Designing a minibinder against a DUF4279 domain-containing protein from Xanthomonadaceae

Target sequence: MNPYRYRVALRATHPHADLAPLFEAIGLRPSRRWTAGDARRAADGTALPGRHGDSYATAPLTDDGSAAGAARAWADESFEAFMRRQLDRLAPHQPALQALAGEGGRCELAVGLSAGESFGFELSTWLCEAAARLRLSLAFDIHPDAGPKAGRHELP

Starting binder: MKELYFVKDIPNGEEYQAVKEVNGVTIDFWLFAYEDFAYLEIIAGMKFNSKKFATKEEAIEYIESL

The two are predicted to dock like this:
């Protein structure tokens, strides 16, 4: 089996609701968050153009509080085993996740995958069903590890 | 674009943010600049995209081209 690395984040949008309570209830601290109508600001406080039109929040699930923020290797824990633990963690919040979707919001597990060679993994029927029940899209960004130069699938 | 704002140090790199208006839509960018590649998250309304570049400078050039 060829090795790969993965990163996973929970990302959500909503046309107007504050997403902080949902992430707090799940036990996640967003790395980035805003609510519709908030003025845009740079990290140094500088005003940026316009206001946010939609609410947004993202929190890493592969970041265990370390400064590393590093991708996980499949050999340490398979992608499916990791995803099962995250779906089990999210399952108690099914009513809130379903309500978000019903209000025009969107929630996804954003998955970054990388490998130096061709690789594969399974999305079991259990995993697909669990994500669907929670109204979670699975979004994949697949980035081949660079050989000598930039990834050709990502260039415009 | 000279309004790339430093956010924080991250493992093996730095995080920046930028904002650009393209055809009346304000787009938010988060750029993760590592030693040997750069990763760009793009938020336009309720849509997310990401792109990987060989260098920070190539990611900046992409933003400027929009």

Every structure and every change in binding described here comes from prediction, not from measurement.

1. What does I43G, in the binder's fourth strand, do to the starting design? Result: Predicted affinity decreases sharply. The isoleucine rests against the target's W34 and Y56, while the glycine mutant cannot be placed on the target with confidence. Glycine probably leaves these aromatic rings without a nonpolar partner, and it may also loosen the strand. The starting design remains the baseline, meaning the best design so far.

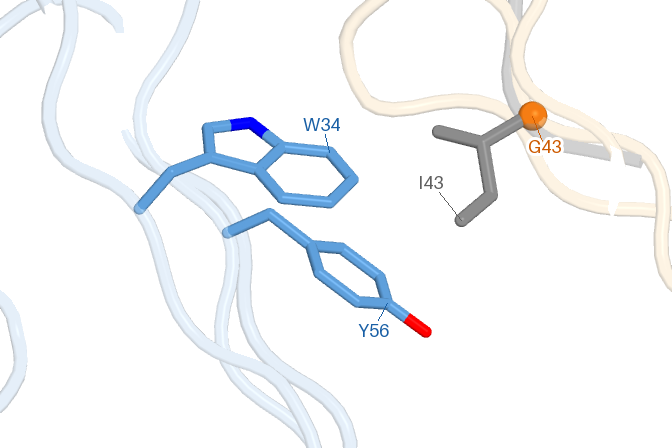
I43G laid onto the earlier design's pose by target W34 and Y56, with the old side chain gray, the new one orange and target residues blue. Dashes in these pictures mark polar contacts in a single prediction; a bond that most other predictions lack is treated as absent in the text.

2. How does E41L, in the same strand, compare? Result: The calculation strongly disfavors it. Binder E41 forms a salt bridge with target R32, which leucine cannot make, and no reliable pose emerges for the mutant. Losing that pairing may contribute, although one substitution cannot show that a charge is required here. The edit is dropped.

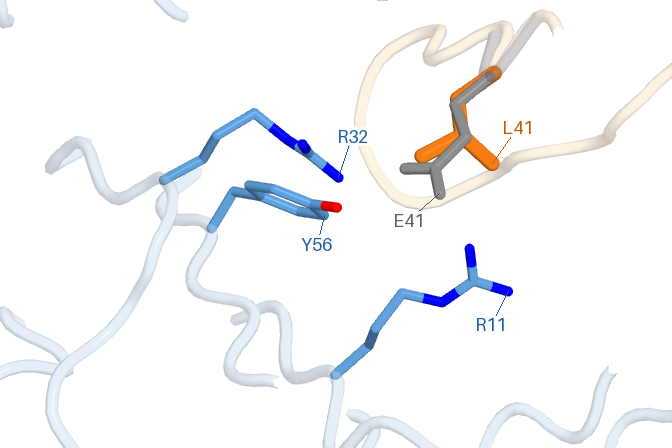
E41L laid onto the earlier design's pose, with target R11, R32 and Y56.

3. What follows from P11D, in a binder loop? Result: The modelled interaction is about as strong as before. The proline only grazes target A67, and the aspartate finds no lasting partner, so there seems to be little at stake. The baseline keeps P11.

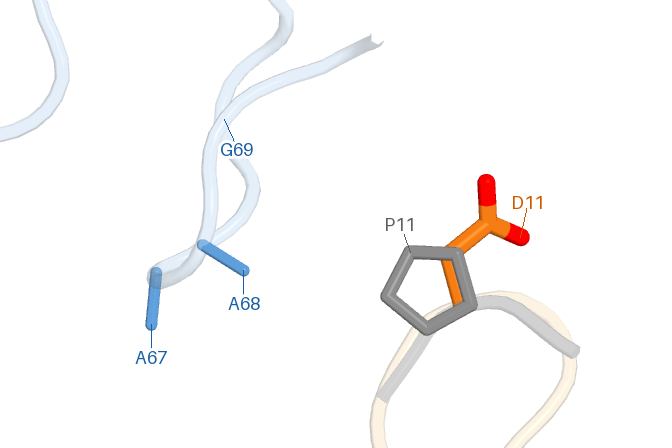
P11D with target A67, A68 and G69.

4. What about D28N, in the binder's third strand? Result: By the model, this mutant is far less likely to bind. The aspartate lies against target W34 and R40 and forms a salt bridge with the arginine. Asparagine has nearly the same shape but no charge, and with it the binder's placement becomes uncertain. This suggests that the negative charge is what matters, and D28 stays.

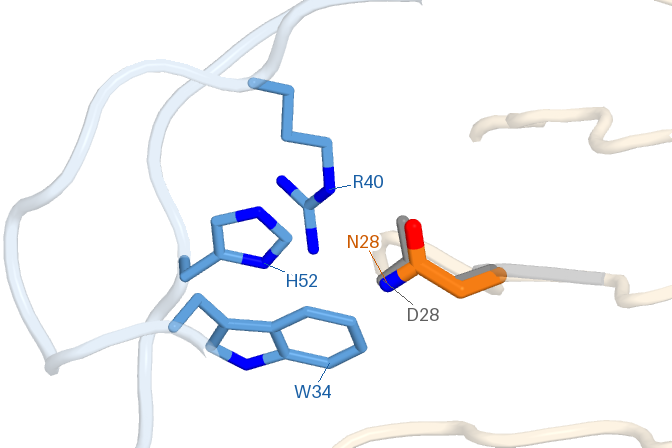
D28N laid onto the earlier design's pose, with target W34, R40 and H52.

5. How does the complex respond to Y5G, in the binder's first strand? Result: The edit is predicted to destabilize it greatly. The tyrosine covers A42, T46 and L48 in a target loop, and the glycine mutant has no dependable pose. Removing the ring probably gives up a broad packing surface, and glycine's flexibility may also weaken the binder's sheet. Y5 is retained.

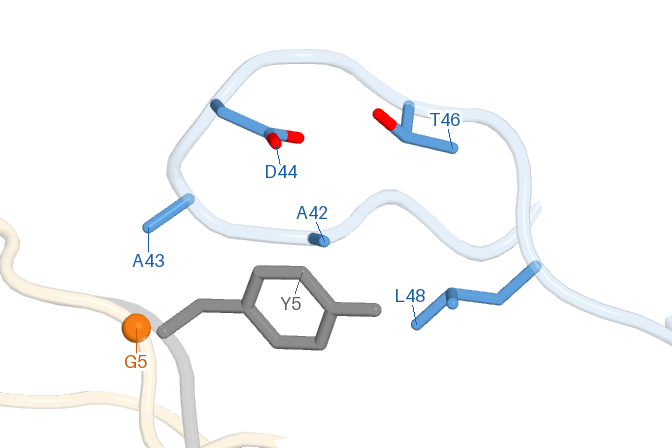
Y5G with target A42, A43, D44, T46 and L48.

6. What happens at binder position 43 with I43W? Result: The modelled interaction gets much weaker. Where isoleucine fits against target W34 and Y56, tryptophan leaves the model unable to settle on a pose. Its large, rigid ring may be too bulky for the space. Taken with I43G, this points to a site that is sensitive to size in both directions. The baseline is unchanged.

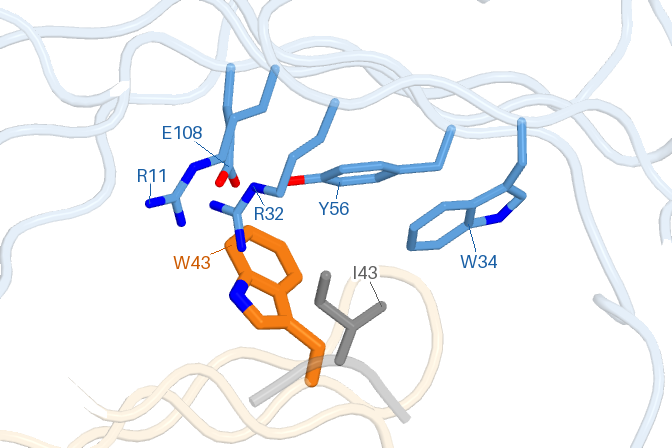
I43W with target R11, R32, W34, Y56 and E108.

7. Where does K51Y, in the binder's fifth strand, leave the design? Result: Predicted affinity hardly moves. The lysine hydrogen-bonds to the backbone of E154, near the target's C-terminus, whereas the tyrosine only brushes target H143. That hydrogen bond therefore appears dispensable, and the ring offers little in return. The baseline keeps K51.

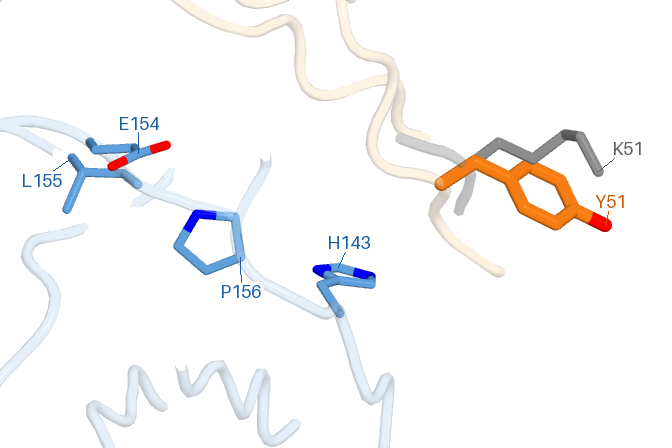
K51Y with target H143, E154, L155 and P156.

8. What is the effect of E58W, in the binder's helix? Result: The calculation has no clear preference. The glutamate makes marginal contact with target A150, and the tryptophan settles against target K149. An aromatic ring can lie along a lysine's carbon chain, but this contact near the end of the target seems to add little. The edit is not carried forward.

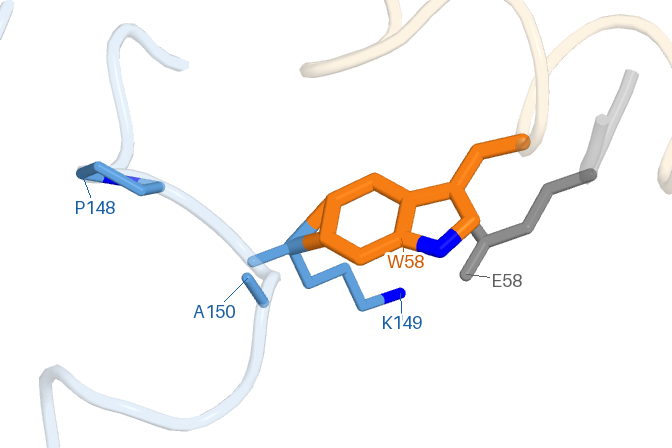
E58W with target P148, K149 and A150.

9. What comes of N49Q, in the binder's fifth strand? Result: Predicted affinity increases. The asparagine has no persistent contact, and the longer glutamine only just reaches target R11 and D141. Elsewhere, binder Y39 now packs against target R7 and binder S50 gains a backbone hydrogen bond to target D141, while binder I43 loses contact with target W34. The benefit may come from a subtle reseating of the binder's sheet more than from the glutamine's own contacts. This mutant becomes the baseline.

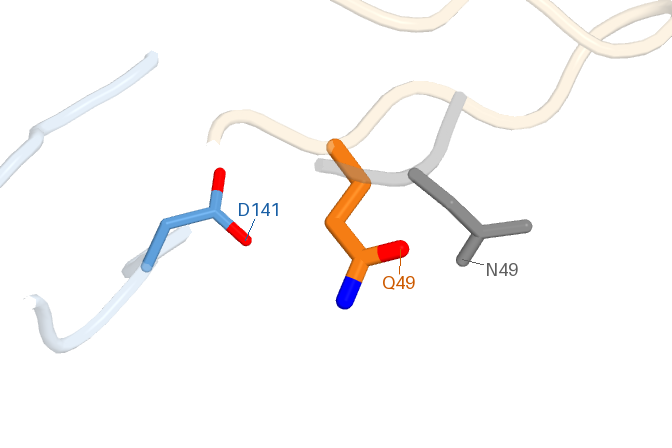
N49Q with target D141.

10. How does W30F, in the binder's third strand, fare? Result: By the model, the mutant is about as likely to bind as the baseline. The tryptophan lies against target R32. Phenylalanine keeps that contact and also meets target W34, as does binder I43 once again. Either ring apparently serves beside the arginine, and the added contacts bring no clear gain. W30 stays.

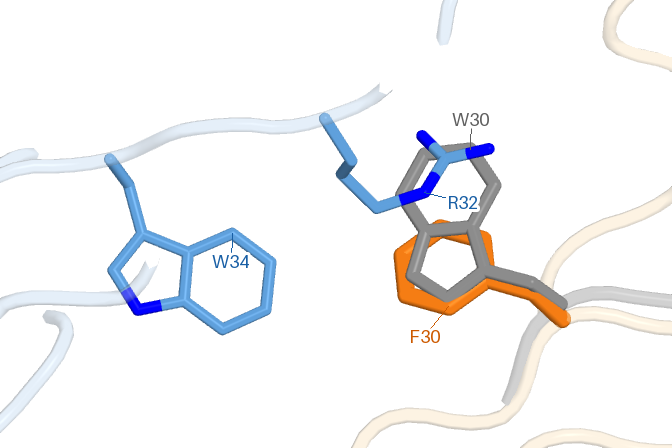
W30F with target R32 and W34.

11. What does F32E, further along that strand, change? Result: The edit is favored by the calculation. The binder's phenylalanine packs against target R32 and A68, whereas the glutamate forms salt bridges with target R7 and R32. Binder I43 also regains its contact with target W34. An acid plausibly suits this arginine-rich patch better than a nonpolar ring does. F32E joins N49Q in the baseline.

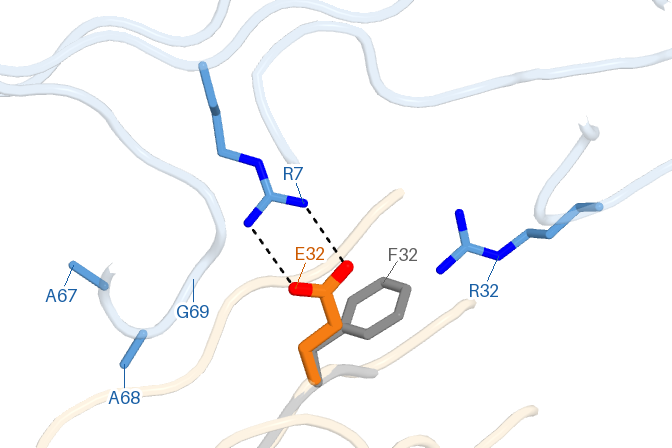
F32E with target R7, R32, A67, A68 and G69.

12. And M46R, in the loop between the binder's fourth and fifth strands? Result: The modelled interaction gets stronger. Methionine lies against target D54 but cannot complement its charge. Arginine preserves the packing and adds a salt bridge to that aspartate, which likely accounts for the gain. The baseline now carries N49Q/F32E/M46R.

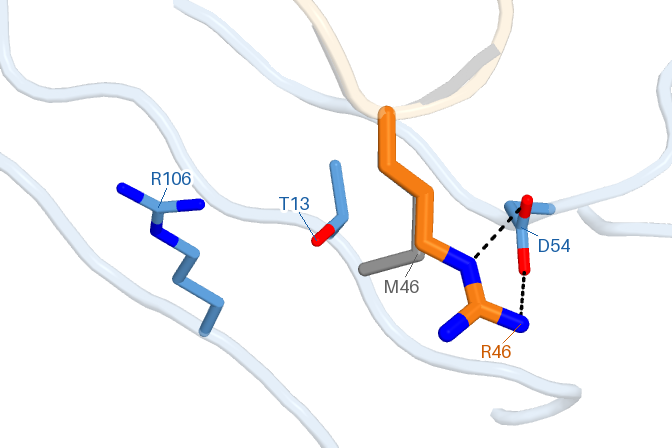
M46R with target T13, D54 and R106.

13. What does E41P do in the binder's fourth strand? Result: Predicted affinity stays about level. The salt bridge from position 41 to target R32 disappears, the binder shifts, and the proline packs against target P156. Binder Q17 loses its contacts with target A42 and A43, and binder E32 parts from target R7. Binder E15 gains a salt bridge to target R152, but like charges also draw close: binder K8 to target R152, and binder E15 to target E154.

The glutamate is thus replaceable in this design and pose. The contacts do not explain why proline is tolerated when leucine was not, and the two were tried on different baselines. E41 is kept.

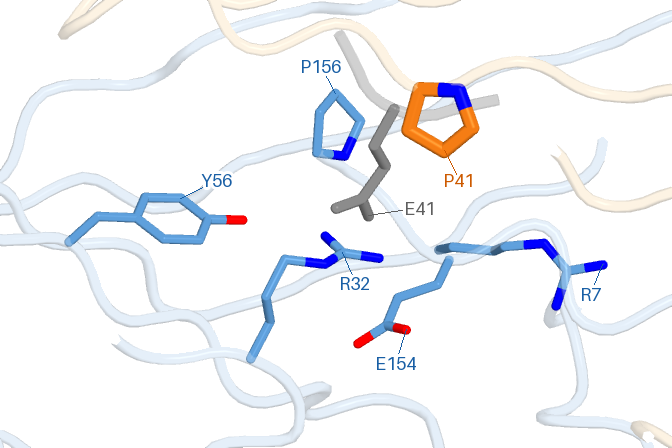
E41P with target R7, R32, Y56, E154 and P156.

14. How does I43P, in the same strand, turn out? Result: A large destabilization of the complex is predicted. Proline does not maintain the isoleucine's contacts with target W34 and Y56. Binder Y5 also slips from target T46 and L48 toward D44, and binder V19 leaves target R40, although binder Q17 gains a hydrogen bond to the backbone of target R41. Proline is short and lacks a backbone NH, so it may both underfill the site and distort the strand. The edit is discarded.

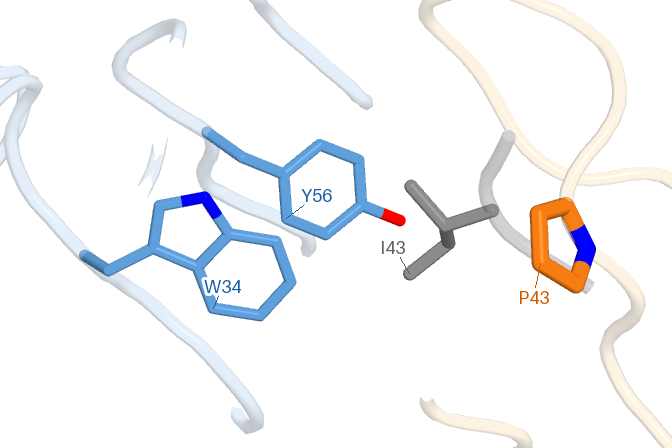
I43P with target W34 and Y56.

15. What does the same position make of I43M? Result: The modelled interaction is essentially unchanged. Methionine packs against target W34 and Y56, as isoleucine does. Set beside glycine, tryptophan and proline, it suggests that the site takes a medium-sized nonpolar side chain that is compatible with a strand. The baseline retains I43.

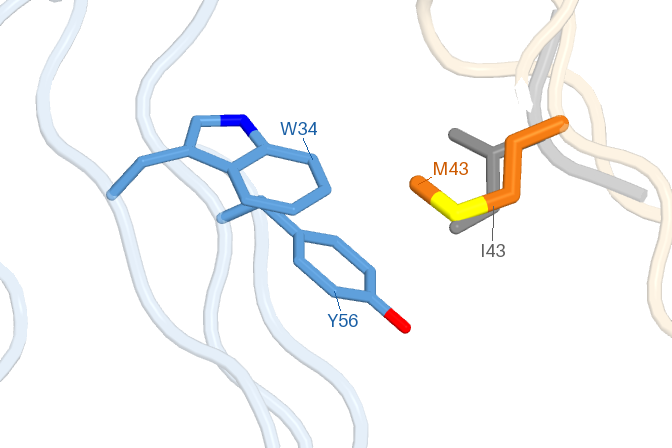
I43M with target W34 and Y56.

16. What results from F6W, in the binder's first strand? Result: The calculation neither favors nor disfavors it. Both rings merely skim target A43, so the larger one apparently finds no more surface to cover. F6 stays.

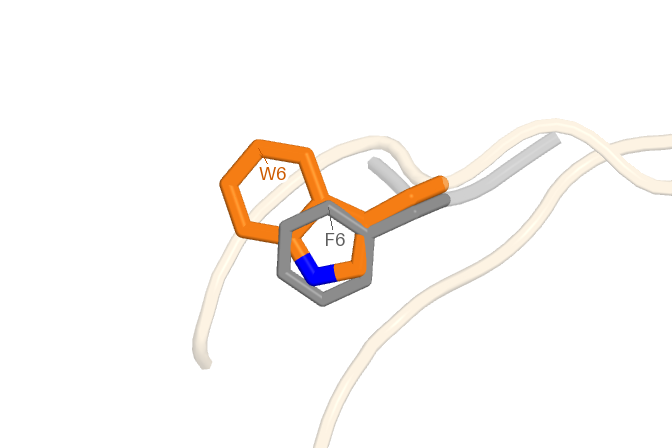
F6W, with no target residue close enough to be drawn.

The best design overall is N49Q/F32E/M46R. By the model it is far more likely to bind than the starting design, and its interface is predicted with confidence.

Final binder: MKELYFVKDIPNGEEYQAVKEVNGVTIDFWLEAYEDFAYLEIIAGRKFQSKKFATKEEAIEYIESL

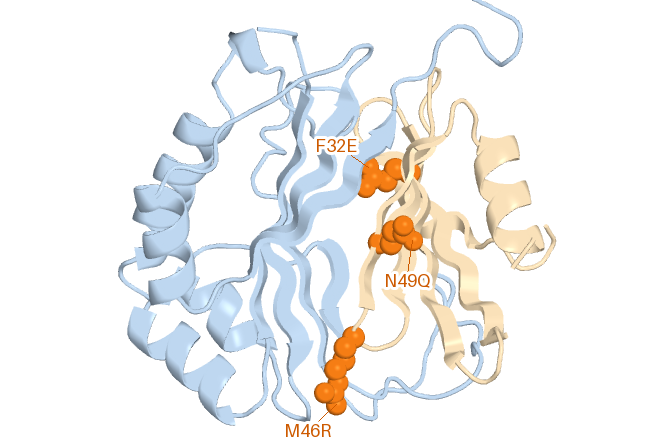
The whole final complex, with the target pale blue, the binder pale orange and the side chains that differ from the start as orange spheres.

What does this target want from a binder? The predictions favor a sheet that presents acids to the target's arginines and a base to its D54. On the binder, that means D28 facing target R40, E32 facing target R7, and R46 facing target D54. Binder E15 and E41 pair with target R32, and glutamate is a reasonable choice at 41 even though proline is tolerated in a shifted pose.

For packing, the predictions favor tyrosine at binder position 5 over target A42, T46 and L48, and isoleucine or methionine at 43 against target W34 and Y56. Tryptophan or phenylalanine serves at 30, beside target R32. Glutamine is preferred to asparagine at 49, perhaps because it helps binder Y39 meet target R7 and binder S50 hydrogen-bond to target D141. Binder Q17, V19, F48 and K52 also line the modelled interface, but none of them was varied.

The calculations argue against neutralizing binder D28, reducing Y5 to glycine, placing leucine at 41, or putting glycine, tryptophan or proline at 43. The edits tried at binder positions 6, 11, 51 and 58 make little predicted difference.